# Binder replacements against a bacterial gamma-butyrobetaine hydroxylase-like protein

The target is a bacterial gamma-butyrobetaine hydroxylase-like N-terminal domain-containing protein.

Target sequence: MISPERIQAIGEEIAIRWNDGTETYCSMEKLRKESPSAENKGETDLTGNRIGGSDQKEFPGVKVTGWEIIGGYAIQFVFSDGHNTGIFSYDLLQELSSD

Starting minibinder: MSREEIEKKLKEIEEEAVKAYKEGKPAVEVLDMAMDEALELAEEHPQYINVVGNALIELMNILGKSEEYMKELKRLHSRRRDEFLDKLAQ

Folding the sequences together gives this model.
């Protein structure tokens, strides 16, 4: 099972060393833009319409100020703009870092 | 059971949970009910515990529309997960 051994904030990026020896890097702004939280992404009603969420697409200067591992499957990031409702699965973090 | 079959069952659990939430049930009750069903699947198929965990994380992202909601959901999830893991260790 893949899991983080080390998580670091380096400059404007989050660097994660995984237990399989690989490392991934993702910018703090990209993490914020791609937050999976309903507060950010909204949800879809039965007719396909988005309920809630945010239309904000740019987060210049945003930083990660903290994080918490959730259940051994995911990381919740706390952002300098106050956003903290997104829980990023390890699979999502790998996916976001492949760019 | 195949990974595809358990993922389908978890999606059904998630869809029922979201429906109940949209019908007015509190988010914490919805997650608790979803965990009853999802953790039963994980107990029956321990090789898929991480698949079940990821599905619950996805549901929490849907239900956690505010910091206050997410805090309550995290507390419930942590308690139910710890109880589940303790049960498996016995």
């Amino acid at each position: 099972m893949i899991s983080p051994e080390r998580i670091q904030a380096i400059g404007e990026e989050i660097a994660i060393r995984w237990n399989d020896g690989t490392e991934t890097y993702c910018s703090m702004e990209k993490l914020r833009k791609e937050s999976p939280s309903a507060e950010n992404k909204g949800e879809t009603d039965l007719t396909g319409n988005r309920i809630g969420g945010s239309d904000q697409k740019e987060f210049p200067g945003v930083k990660v100020t903290g994080w918490e591992i959730i259940g051994g499957y995911a990381i919740q990031f706390v952002f300098s703009d106050g956003h903290n409702t997104g829980i990023f699965s390890y699979d999502l973090l790998q996916e976001l870092s492949s760019d | 059971m195949s990974r595809e079959e358990i993922e389908k069952k978890l999606k059904e659990i998630e869809e029922e949970a979201v429906k109940a939430y949209k019908e007015g049930k509190p988010a914490v009750e919805v997650l608790d009910m979803a965990m009853d069903e999802a953790l039963e699947l994980a107990e029956e198929h321990p090789q898929y515990i991480n698949v079940v965990g990821n599905a619950l994380i996805e549901l929490m992202n849907i239900l956690g529309k505010s910091e206050e909601y997410m805090k309550e959901l995290k507390r419930l999830h942590s308690r139910r997960r710890d109880e589940f893991l303790d049960k498996l260790a016995q």

All structures and binding outcomes here are predictions from modelled complexes, not measurements.

## N50F, G53Y and R81T

Bearing N50F, G53Y and R81T, the binder is predicted to bind less strongly than the starting design. Originally, binder N50 rests on target M1, G53 grazes target Y73, and R81 lies against target G71 and Y73, hydrogen-bonding to the G71 backbone. The mutant cannot be placed reliably. Tyrosine may crowd target Y73, or threonine may fall short of it. The starting design remains the current lead.

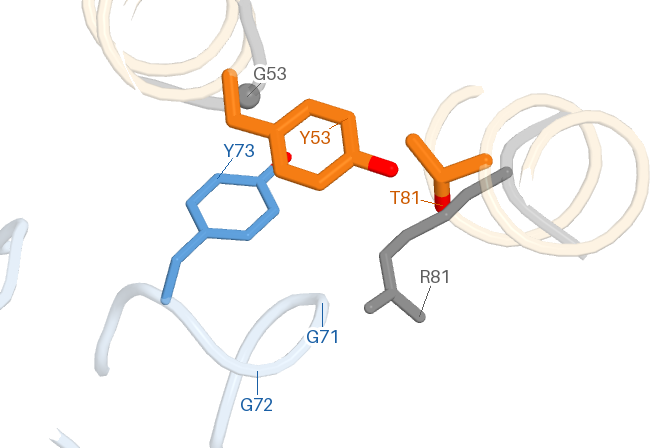
R81T and G53Y near target G71, G72 and Y73, with old side chains gray, new ones orange and target residues blue. In every panel, a dashed line is a polar contact in that particular model; the text goes by what most predictions agree on, which may be fewer bonds.

## N61R and K65R

The modelled interaction of the N61R/K65R mutant loses much strength against the current lead. Binder N61, in helix 3, fits against target P36 and I87 and hydrogen-bonds to the backbones of A38 and I87, while binder K65 only brushes target E39. No dependable complex emerges, perhaps because arginine is too long for the site asparagine occupies.

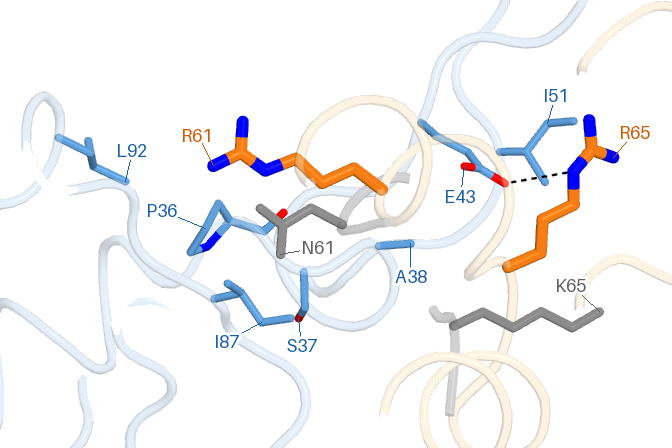
N61R and K65R with target P36, S37, A38, E43 and I87.

## I57V and E67P

Here I57V and E67P are examined, and predicted binding is enhanced. Binder V57 keeps isoleucine's hydrophobic contacts with target Y73, A74 and I87 using one carbon fewer. In helix 4, binder P67 exchanges glutamate's packing and hydrogen bond with target N84 for contact with T85. Valine may fit more easily, or proline may steady the beginning of its helix. Both are carried forward.

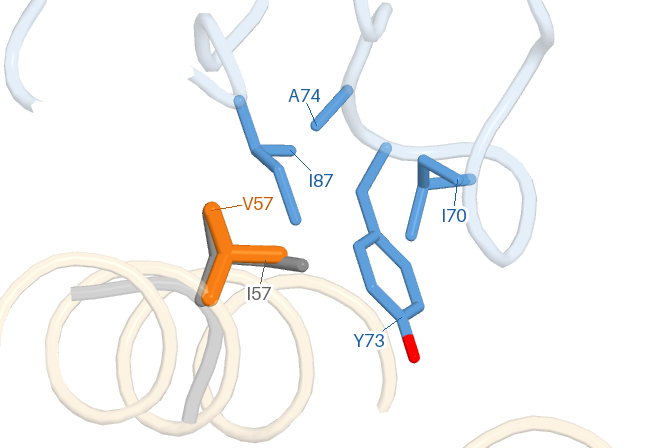
I57V among target I70, Y73, A74 and I87.

## Y21M, M60V and K65S

With Y21M, M60V and K65S in place, the binder is expected to bind far worse. In the current lead, M60 leans on target I87, Y21 skims target E43, and loop residue K65 lightly meets target A38, E39 and E43. The mutant's placement is uncertain. Valine, shorter and less suited to a helix than methionine, may leave target I87 poorly covered.

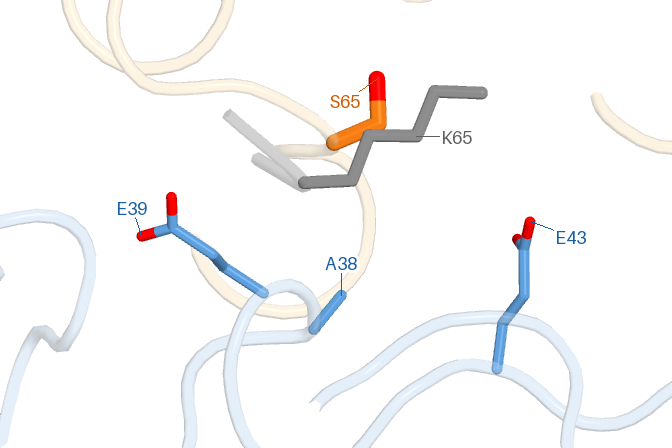
K65S, laid onto the earlier design's pose, beside target A38, E39 and E43.

## G53N, N54H and V57L

Grafting G53N, N54H and V57L onto the current lead greatly loosens its predicted grip. All three positions in helix 3 face target Y73: G53 and N54 touch it lightly, while V57 sits against it and target A74 and I87. The mutant has no convincing bound arrangement, suggesting that this face has little room for larger side chains.

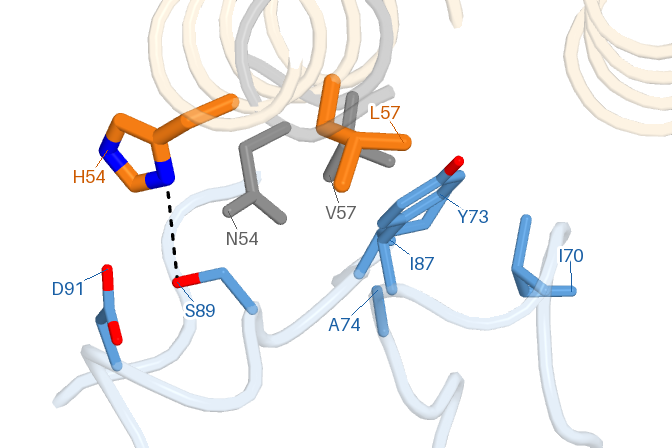
V57L and N54H with target Y73, A74, I87, S89 and D91.

## K74Q and R81F

With the current lead as the baseline, K74Q and R81F sharply lower predicted affinity. Binder K74, in helix 4, forms a salt bridge with target E68, hydrogen-bonds to Q76 and lies along I70 and Q76. Neutral glutamine cannot keep that bridge, nor can a phenylalanine side chain reproduce the hydrogen bond from binder R81 to target G71. Either loss could matter, and no reliable structure distinguishes them.

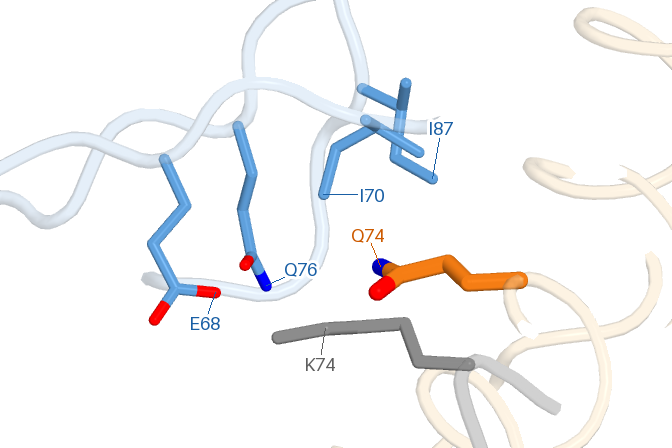
K74Q beside target E68, I70, Q76 and I87.

## G53L and R81M

Bearing G53L and R81M, the binder is predicted to bind much less strongly, and its position on the target is unresolved. Leucine adds bulk where glycine just reaches target Y73, while methionine lacks arginine's hydrogen-bond donors for the target G71 backbone. Crowding and a lost polar contact are both plausible causes.

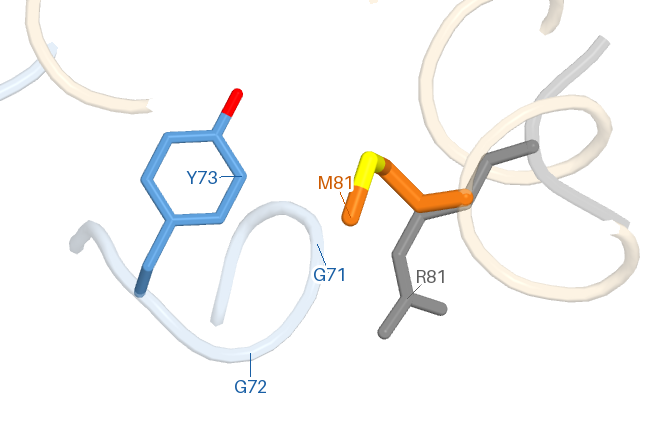
R81M beside target G71, G72 and Y73.

## R81Y

The modelled interaction of the R81Y mutant gains considerable strength over the current lead. Binder Y81 gives up the hydrogen bond to target G71 but still lies against G71 and Y73. Elsewhere, binder N54 gains a hydrogen bond to target D91, N61 reaches target S37, and H77 meets target I70. The flat ring may suit the exposed backbone of this glycine loop and help helices 3 and 4 settle. R81Y is retained.

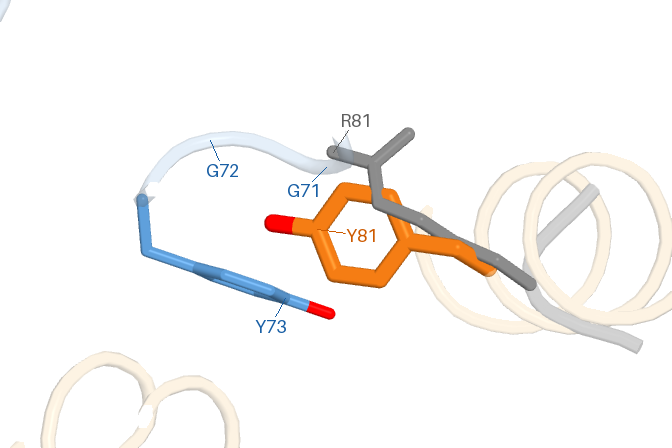
R81Y beside target G71, G72 and Y73.

## N61M

Here N61M is examined, and predicted binding is greatly diminished. Binder N61 nestles against target P36, S37 and I87 and bonds to the backbones of A38 and I87; methionine yields no trustworthy complex. This single replacement suggests that the site needs a compact polar side chain able to pair with backbone groups.

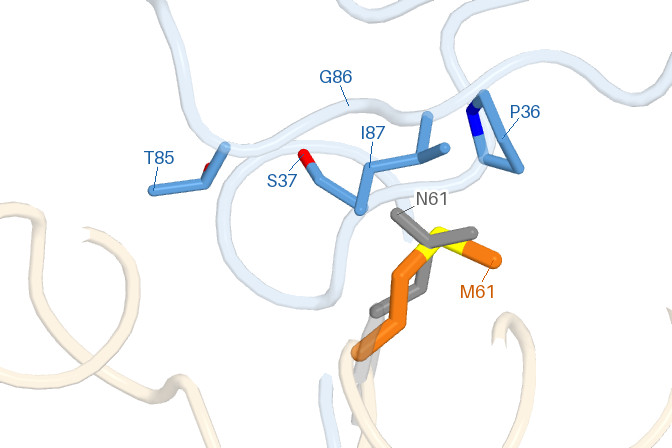
N61M among target P36, S37, T85, G86 and I87.

## E23K, I49L and S78R

With E23K, I49L and S78R in place, the binder is expected to bind better. Binder I49, in helix 3, only grazes target Y73, whereas L49 rests on target M1. Binder Y81 also gains a hydrogen bond to the target G72 backbone. Binder positions 23 and 78 make no lasting target contact before or after, although added positive charge might complement this acidic target. The contributions cannot be separated, and all three join the current lead.

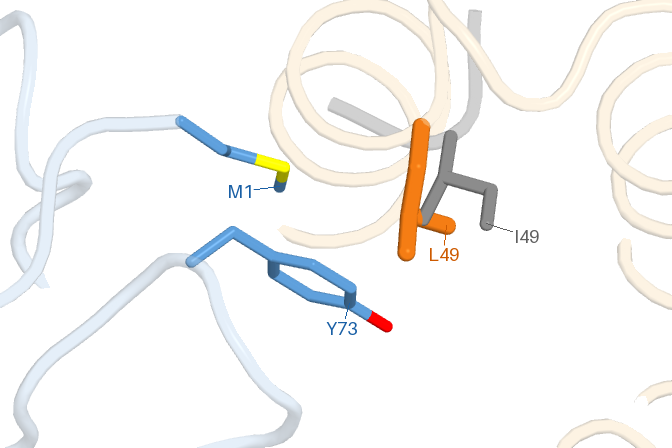
I49L near target M1 and Y73.

## N61F and K74Y

Grafting N61F and K74Y onto the current lead severely loosens its predicted grip, leaving no well-defined complex. Aromatic rings replace the binder's small amide beside the target I87 backbone and its positive charge opposite target E68. The added hydrophobic surface apparently cannot compensate for these polar pairings.

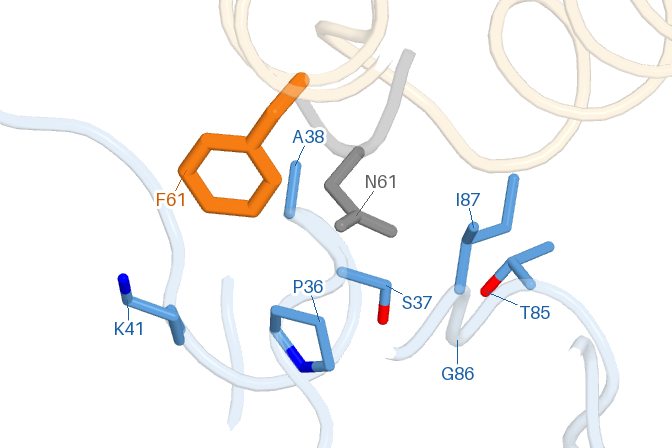
N61F with target P36, S37, A38, K41 and I87.

## L49I and G53S

With the current lead as the baseline, L49I and G53S greatly lower predicted affinity. Binder L49 contacts target M1 and G53 just touches target Y73; the mutant's contacts cannot be assigned. Earlier leads accommodate I49, so suspicion falls mainly on serine, which may be too large even with its short side chain.

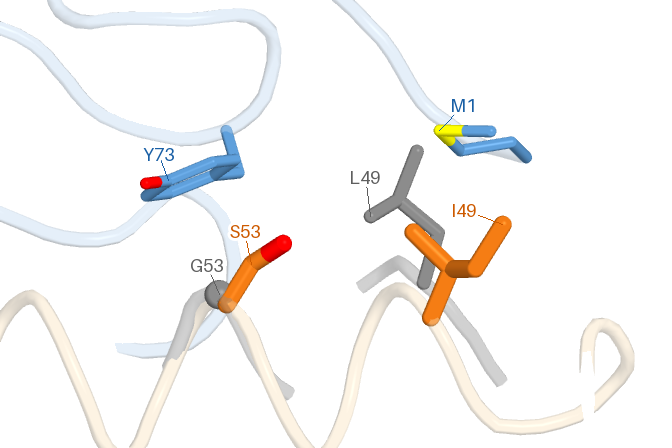
L49I and G53S near target M1 and Y73.

## E37K

Bearing E37K, the binder is predicted to bind with about the same strength. Binder position 37, in helix 2, has no persistent target contact with either side chain, so added positive charge does not appear to help everywhere. The current lead keeps E37.

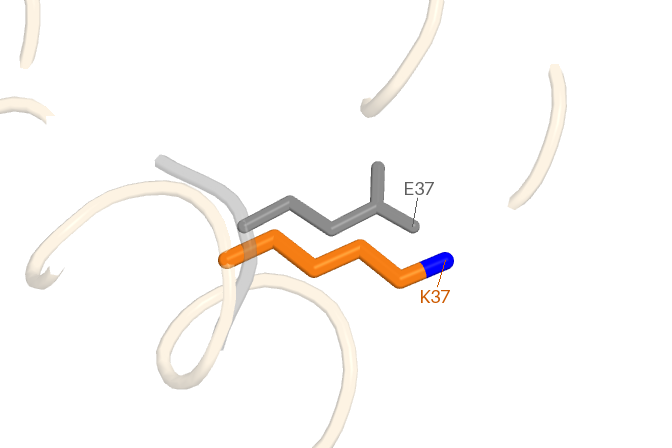
E37K, with no target residue close enough to be drawn.

## R3E, N50Y and N61D

The modelled interaction of the R3E/N50Y/N61D mutant loses much strength against the current lead. Binder position 3 still makes no steady contact, and Y50 meets target M1 as N50 does. Binder D61 keeps the hydrogen bonds to target A38 and I87, losing only contact with S37. These small differences do not explain the large decline. Burying a negative charge near target backbone carbonyls is one possible cost.

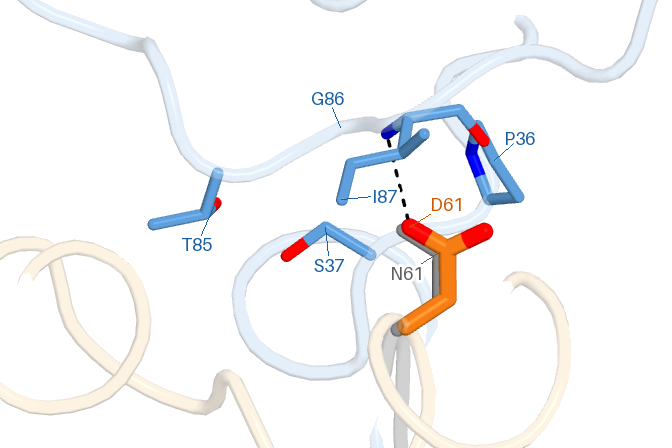
N61D among target P36, S37, T85, G86 and I87.

## P67R

Here P67R is examined, and predicted binding is essentially unaffected. Binder R67 trades proline's contact with target T85 for contact with N84 and a hydrogen bond to the G82 backbone. The cost of ordering a flexible side chain may offset the new bond. The current lead keeps P67.

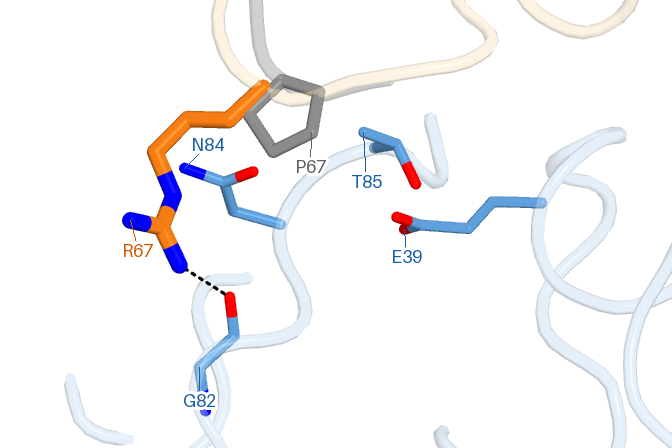
P67R with target E39, G82, N84 and T85.

## V57L

With V57L in place, the binder is expected to bind far worse. Binder V57 fits against target Y73, A74 and I87, but the leucine mutant finds no reliable seat. Isoleucine, the same size as leucine, makes those contacts in the starting design. Shape therefore seems decisive: valine and isoleucine branch next to the backbone, whereas leucine branches farther out.

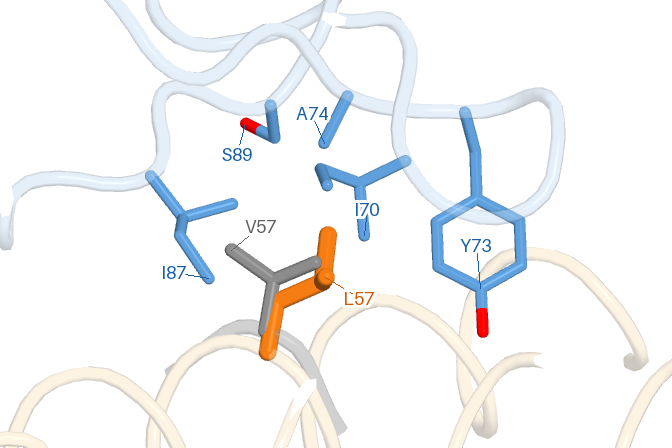
V57L among target I70, Y73, A74, I87 and S89.

## The resulting design

The best design combines E23K, I49L, I57V, E67P, S78R and R81Y. Its interface is modelled with confidence, and it is predicted to bind far better than the starting design.

Final sequence: MSREEIEKKLKEIEEEAVKAYKKGKPAVEVLDMAMDEALELAEEHPQYLNVVGNALVELMNILGKSPEYMKELKRLHRRRYDEFLDKLAQ

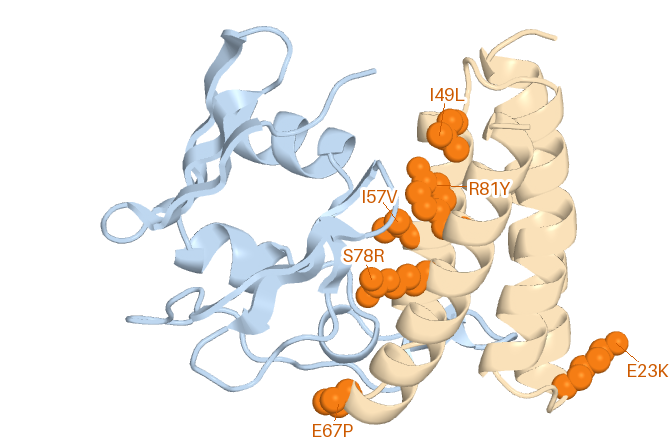
The final complex, with the target pale blue, the binder pale orange and side chains that differ from the start as orange spheres.

## What the target wants from a binder

The predictions favor an interface carried by binder helices 3 and 4. At its hydrophobic centre, a beta-branched residue such as V57 meets target Y73, A74 and I87, while binder M60 and M70 also cover target I87. Around it, they favor binder N61 against the target backbone, K74 opposite target E68 and Q76, and Y81 on target G71 to Y73. That tyrosine is the only replacement predicted to strengthen binding on its own.

In the final model, supporting contacts join binder K22 to target T44, L49 and N50 to target M1, N54 to target D91, K65 to target E43, and H77 to target I70 and Y73. Binder position 67 accepts proline or arginine about equally.

The predictions disfavor leucine at binder position 57 and methionine at 61, and every other mutant that replaces N61 also fares badly. They likewise favor keeping G53 and K74, although those positions change only alongside others.